The target was the tail terminator from Alphaproteobacteria, possibly a single domain of it.

Target sequence: MPSTRERVLQAVADLLKTALPQAAHSRNEVKPQIIPAGGFVNVDDGDPGEPEVTLNPTTYIFSHEIPVEVAANGTRSLSAEARLDAMLQAIGTAVAADRTLGGLCDYLLVSAATTEPLTAEGAPVSRAALIGITAVYGTPDPLN

Starting nanobody, numbered sequentially along the chain: EVQLVESGGGLVQAGGSLRLSCVASGITDSLDQMAWYRQPPGNERDWVATIVYDVAFYADSVKGRFTVSRDNAKNTLYLQMNSLEPEDTATYYCWDLLNGIWGQGTLVTVSS

This is the structural model for those sequences.
Amino acid sequence: MPSTRERVLQAVADLLKTALPQAAHSRNEVKPQIIPAGGFVNVDDGDPGEPEVTLNPTTYIFSHEIPVEVAANGTRSLSAEARLDAMLQAIGTAVAADRTLGGLCDYLLVSAATTEPLTAEGAPVSRAALIGITAVYGTPDPLN
Amino acid sequence: EVQLVESGGGLVQAGGSLRLSCVASGITDSLDQMAWYRQPPGNERDWVATIVYDVAFYADSVKGRFTVSRDNAKNTLYLQMNSLEPEDTATYYCWDLLNGIWGQGTLVTVSS
Repeated sequence: MPSTRERVLQAVADLLKTALPQAAHSRNEVKPQIIPAGGFVNVDDGDPGEPEVTLNPTTYIFSHEIPVEVAANGTRSLSAEARLDAMLQAIGTAVAADRTLGGLCDYLLVSAATTEPLTAEGAPVSRAALIGITAVYGTPDPLN
Repeated sequence: EVQLVESGGGLVQAGGSLRLSCVASGITDSLDQMAWYRQPPGNERDWVATIVYDVAFYADSVKGRFTVSRDNAKNTLYLQMNSLEPEDTATYYCWDLLNGIWGQGTLVTVSS
């Protein structure tokens, strides 16, 4: 059985796959120079940070910051901005529908997005956003 | 609040066609981002197709055989399924990505 940290990361990735099944999904990767037609989503392992410790029983509580990169192309009928906005809305809805990852964490928080254009010669017009998903979870062992 | 009701499922022979409907009630812009999923007997839900405004995406297993479309005047999402195979047997669900709501499902059975 994977550690709690790994199970949380996998559950976040799975939640994003459900929200954006048309997109290419990756973990701990960089976005490609040419964004796939359905979009691109990357989940970085991020930083669990320093835990808070409670007793009775001993529990390490992490506020784990998980960077998520999202990218989309424009088409003739829908701009890159509009496609990216639609992807971000879908992510926000998916998190709001399952803030505990089915009980795996105490709650999820989503940060505001920062966006930027992507420029590559010969590539379609595209945009990317960086968001943060913070998962709050407890474990009896900081390495489990 | 948005409610989704699927219909159009049934028994069809391999090679046949069906058109599924998903009728939404509630907020008029709820159909902007919609998807179809299917759950084969005894298996997990699999993604079938997604429509974002006027742009559609398909799973490889259905590409070229299935077409998703939307009629905003009727608040209805459609899935046209052609060249059906026994492996397409499943309960089909529509999914409203913006409201996070699933429909109740409609059973499609493809006989060989």

All structures and effects on binding were computed estimates, and none was tested by experiment.

The first candidate put arginine in place of the binder's Gln33 (CDR1), isoleucine in place of Val52 (CDR2) and alanine in place of Leu98 (CDR3). Predicted affinity fell sharply. Gln33 had lain against target Ala86 and hydrogen-bonded to its backbone, Leu98 had rested on target Gln89, and Val52 had only grazed the surface. No reliable binding mode emerged, and the three effects could not be separated.

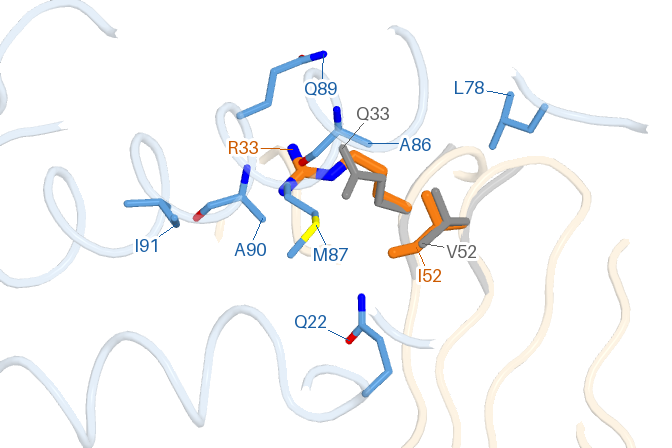
Arginine at 33 and isoleucine at 52, overlaid on the earlier pose near target Gln22, Leu78 and Ala86, with old side chains gray, new ones orange and target residues blue. Dashes in these pictures mark polar contacts in a single prediction; a bond that most other predictions lack is treated as absent in the text.

With phenylalanine in place of both Tyr53 (CDR2) and Leu97 (CDR3), the binder ranked far lower. Tyr53 had leaned on target Leu78, while Leu97 had brushed target Ala19, Ala90 and Thr93. The pose became uncertain, so either the lost hydroxyl or the added bulk could have been responsible.

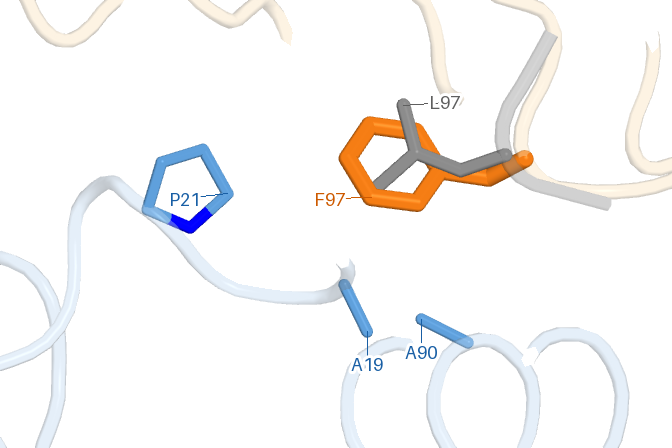
Phenylalanine at 97, overlaid on the earlier pose near target Ala19, Pro21 and Ala90.

Valine in place of Tyr53, tried alone, also greatly decreased predicted affinity and left the binder without a dependable placement. A short, purely hydrophobic side chain apparently could not substitute for the tyrosine beside target Leu78.

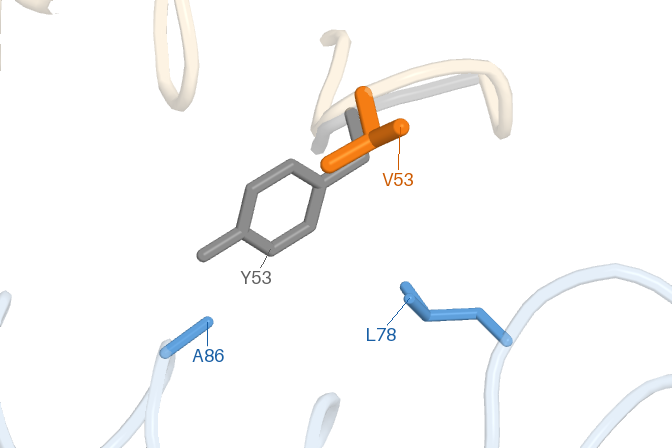
Valine at 53, overlaid on the earlier pose near target Leu78 and Ala86.

Asparagine in place of Gln33 was computed to be unfavorable. The swap kept the amide but shortened its reach by one carbon. Whether the hydrogen bond to target Ala86 survived was unclear, because the modeled complex was unreliable.

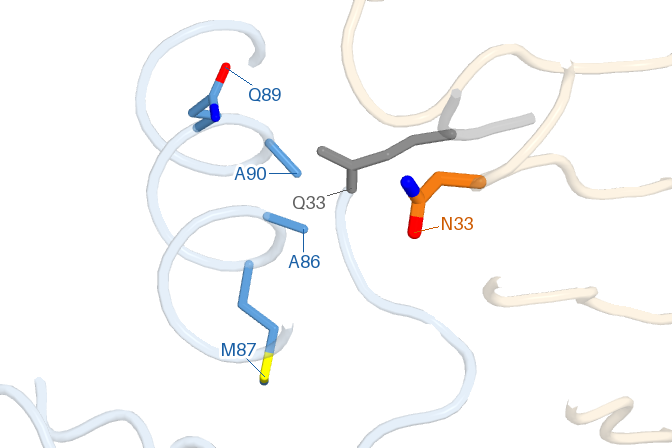
Asparagine at 33 near target Ala86, Met87, Gln89 and Ala90.

Glutamate in place of Phe57 (CDR2), with glutamine in place of Asn99 (CDR3), gave a much lower predicted affinity. The ring had covered target Gln22, Gly38 and Arg83, whereas Asn99 had scarcely reached target Thr93. Losing that broad aromatic contact was a plausible cause, although the swap was not isolated and no firm pose was found.

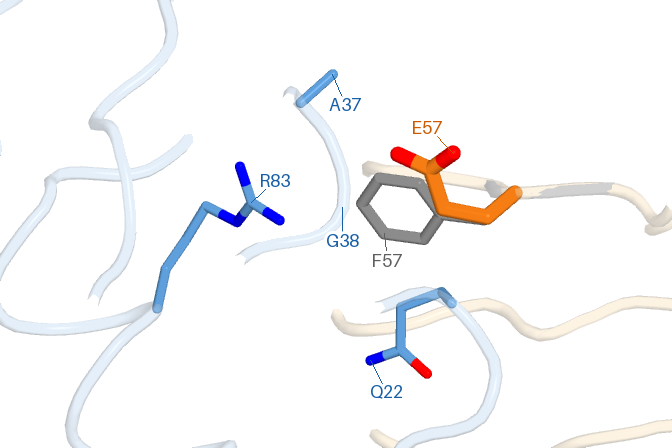
Glutamate at 57, overlaid on the earlier pose near target Gln22, Ala37, Gly38 and Arg83.

Methionine in place of Leu98 made predicted affinity fall steeply. Leucine had sat against target Gln89, with a backbone hydrogen bond to target Thr93. The variant could not be placed reliably, hinting that leucine's branched shape mattered beyond its hydrophobicity.

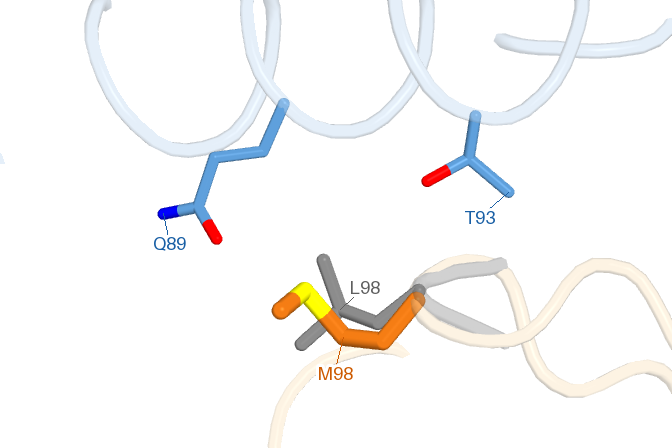
Methionine at 98, overlaid on the earlier pose near target Gln89 and Thr93.

Aspartate in place of Tyr53, together with alanine in place of Leu97, raised predicted affinity. Asp53 kept the contact with target Leu78 and added a hydrogen bond to target Ser77, a natural partner for a carboxylate. Ala97 remained marginal. The binder's Gln33 left target Ala86 for the backbone of Ala19, its Trp95 and Leu98 gained contacts with target Ala19 and Ala90, respectively, and its Val55 lost Leu78. Both swaps entered the working design.

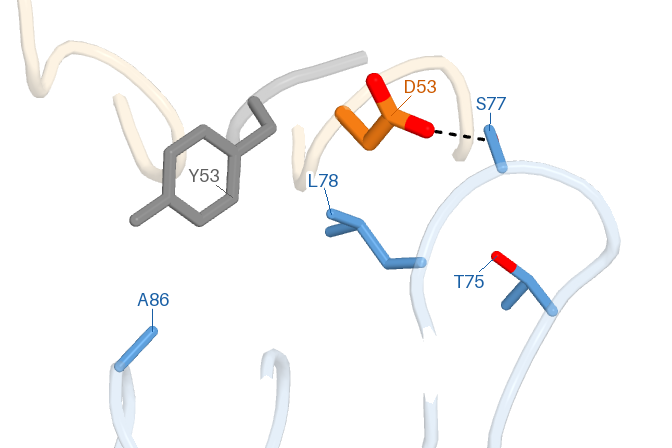
Aspartate at 53 near target Thr75, Ser77, Leu78 and Ala86.

Phenylalanine in place of Asp32 (CDR1) increased predicted affinity and was kept. The aspartate had made no lasting contact, whereas the ring settled on Ala86 in a target helix. Covering this small nonpolar residue presumably outweighed the loss of the hydrogen bond from binder Gln33 to target Ala19.

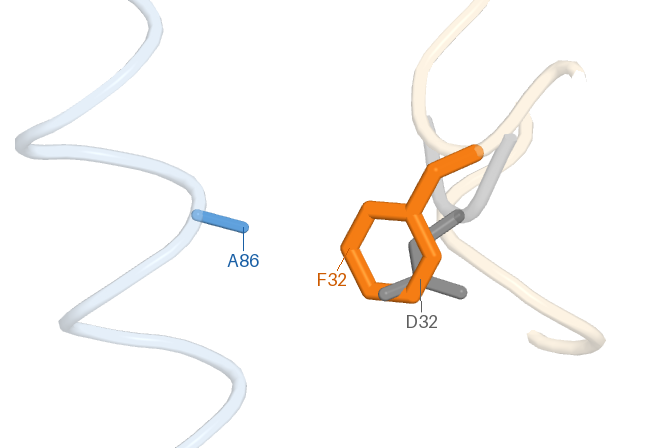
Phenylalanine at 32 beside target Ala86.

Lysine in place of Gly100 (CDR3) was computed to be strongly unfavorable. Glycine had made only glancing contact with target Thr93. The long, charged side chain may have fitted poorly in this version of the binder, but no trustworthy pose was available to explain the result.

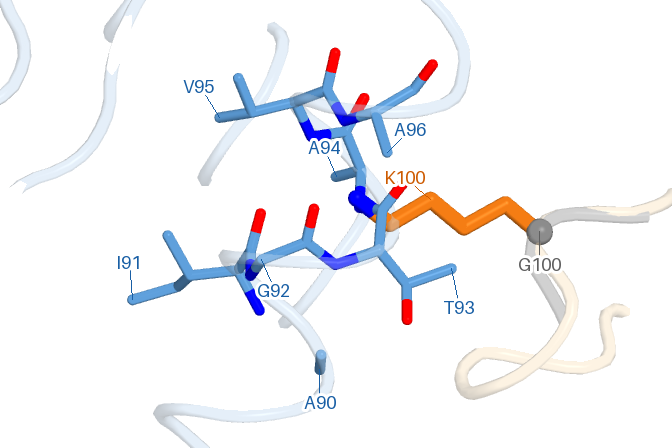
Lysine at 100, overlaid on the earlier pose near target Ala90 through Ala96.

A candidate with glycine in place of Ser30 (CDR1), proline in place of Ala56 (CDR2) and arginine in place of Asn99 ranked higher and became the working design. Positions 30 and 56 had no persistent target contact before or after, and position 99 still only skimmed target Thr93. The contacts did not explain the gain, though glycine and proline can alter a loop's preferred shape.

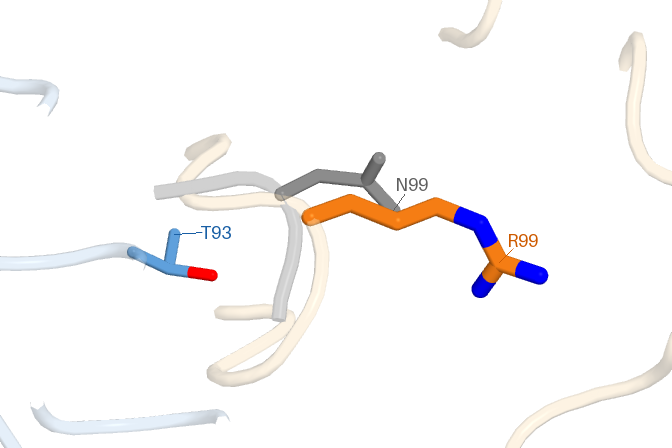
Arginine at 99 near target Thr93.

Asparagine in place of Gln33, glycine in place of Ala97 and tyrosine in place of Leu98 together lowered predicted affinity greatly. Asn33 hydrogen-bonded to the backbone of target Ala86, and the Gly97 backbone to target Thr93. Tyr98, however, kept only the Gln89 contact, giving up leucine's packing on target Ala90 and its backbone bond to Thr93. Framework Tyr37 also lost target Pro21. The new hydrogen bonds apparently did not offset these losses.

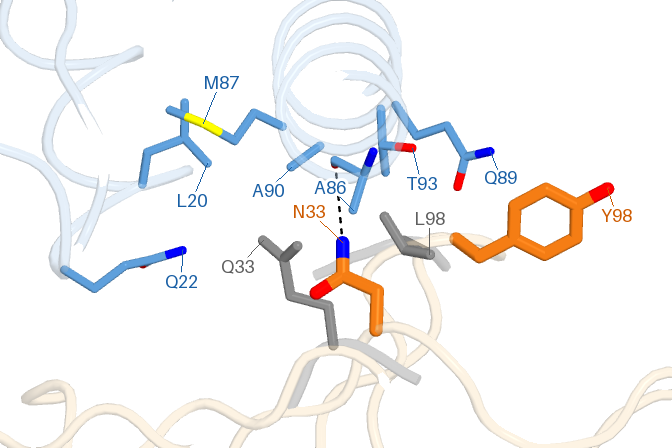
Tyrosine at 98 and asparagine at 33 near target Ala86, Gln89, Ala90 and Thr93.

Predicted affinity rose with isoleucine in place of Val52 and lysine in place of Gly100, and both were retained. The larger Ile52 packed against target Arg83, while Lys100 lay along target Gln89 and hydrogen-bonded to it. The binder shifted: its Phe32 moved from Ala86 to the target loop at Ser77 and Leu78, and its Asp53 gained hydrogen bonds to target Thr75 and the Arg76 backbone. Its Tyr37 lost contact with target Thr18 and Pro21. Both swaps had appeared in lower-ranked candidates, so their value probably depended on the accompanying residues and pose.

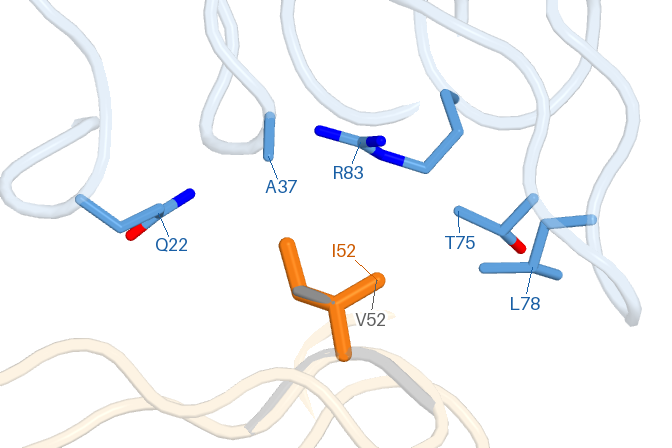
Isoleucine at 52 near target Gln22, Leu78 and Arg83, with the earlier binder overlaid on the new pose.

With phenylalanine in place of Lys100, predicted affinity was far lower. The binder adopted a different pose, with the ring on target Thr93, Ala94 and Ala97. Phenylalanine could not supply lysine's side-chain hydrogen bond to target Gln89, which may have helped hold the previous arrangement.

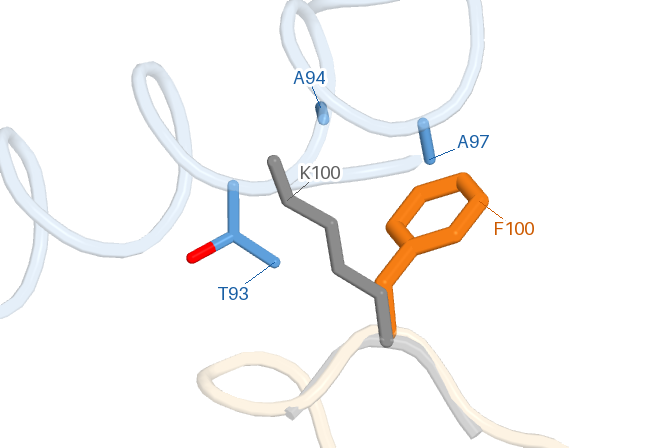
Phenylalanine at 100 near target Thr93, Ala94 and Ala97, with the earlier binder overlaid on the new pose.

Glutamine in place of Phe32, glutamate in place of Gln33 and histidine in place of Asp53 caused a large decrease in predicted affinity. In a rearranged complex, Gln32 hydrogen-bonded to the target backbone at Gln22, Ala23 and Gly38, Glu33 formed a salt bridge with target Arg83, and His53 rested on target Ala90. These contacts seemingly could not replace the hold of Phe32 and Asp53 on the target's Thr75–Leu78 loop.

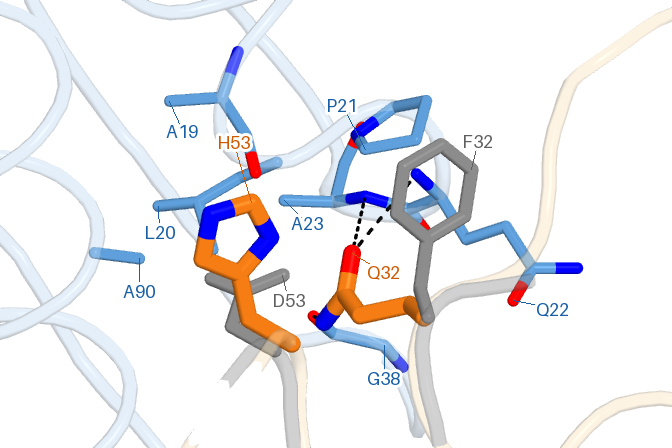
Glutamine at 32 and histidine at 53 near target Gln22, Gly38 and Ala90, with the earlier binder overlaid on the new pose.

A candidate carrying tryptophan in place of Gln33, phenylalanine in place of Thr50 (CDR2) and lysine in place of Phe57 ranked much lower. Gln33 had been peripheral, but Thr50 and Phe57 had both pressed on target Gln22, with Phe57 also covering Ala37 and Gly38. Crowding or loss of the flat ring could have contributed, although the pose was too uncertain to tell.

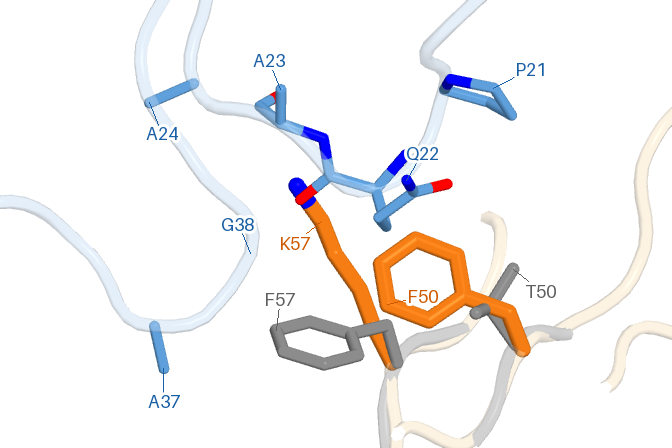
Lysine at 57 and phenylalanine at 50, overlaid on the earlier pose near target Gln22, Ala37 and Gly38.

Phenylalanine in place of Thr50, leucine in place of Asp53 and tryptophan in place of Asp54 (CDR2) sharply reduced predicted affinity. No credible pose remained. Besides adding bulk near target Gln22, the swaps removed the carboxylates that had hydrogen-bonded to target Thr75 and Ser77 and formed a salt bridge with Arg76, roles that hydrophobic side chains could not fill.

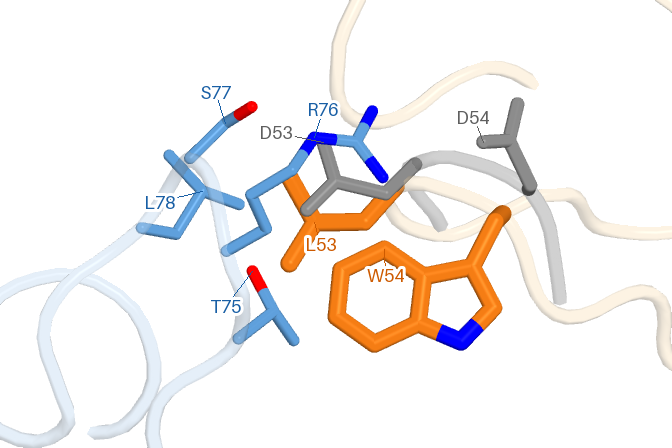
Leucine at 53 and tryptophan at 54, overlaid on the earlier pose near target Thr75 through Leu78.

The best design was the one that had gained Ile52 and Lys100, on top of Gly30, Phe32, Asp53, Pro56, Ala97 and Arg99. It ranked far higher than the starting nanobody, and its interface was modeled with confidence.

Final sequence: EVQLVESGGGLVQAGGSLRLSCVASGITDGLFQMAWYRQPPGNERDWVATIIDDVPFYADSVKGRFTVSRDNAKNTLYLQMNSLEPEDTATYYCWDALRKIWGQGTLVTVSS

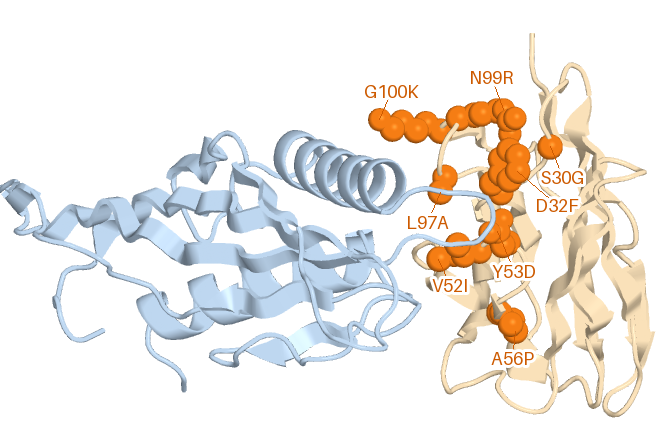
The whole final complex, with the target pale blue, the binder pale orange and side chains that differ from the start as orange spheres.

Overall, the predictions favored a binder that gripped the target's Thr75–Leu78 loop with short acidic side chains at 53 and 54, for hydrogen bonds and a salt bridge, and with nonpolar Phe32 and Leu98 against Leu78. On the target's Pro21–Gln22 and Ala37–Gly38 loops, the favored design kept aromatic Trp47 and Phe57 and a small Thr50. Ile52 packed on target Arg83, and a long hydrogen-bond donor at 100 reached Gln89, although lysine suited that position only in the later background. Framework Arg70 remained near target Arg76, a possible repulsion that no swap tested.

The predictions disfavored replacing Gln33 or Leu98, placing hydrophobic residues at 53 or 54, and putting a ring at 50 or 100 or a charge at 57. Several of these cautions rested on combined swaps or uncertain poses and were correspondingly tentative.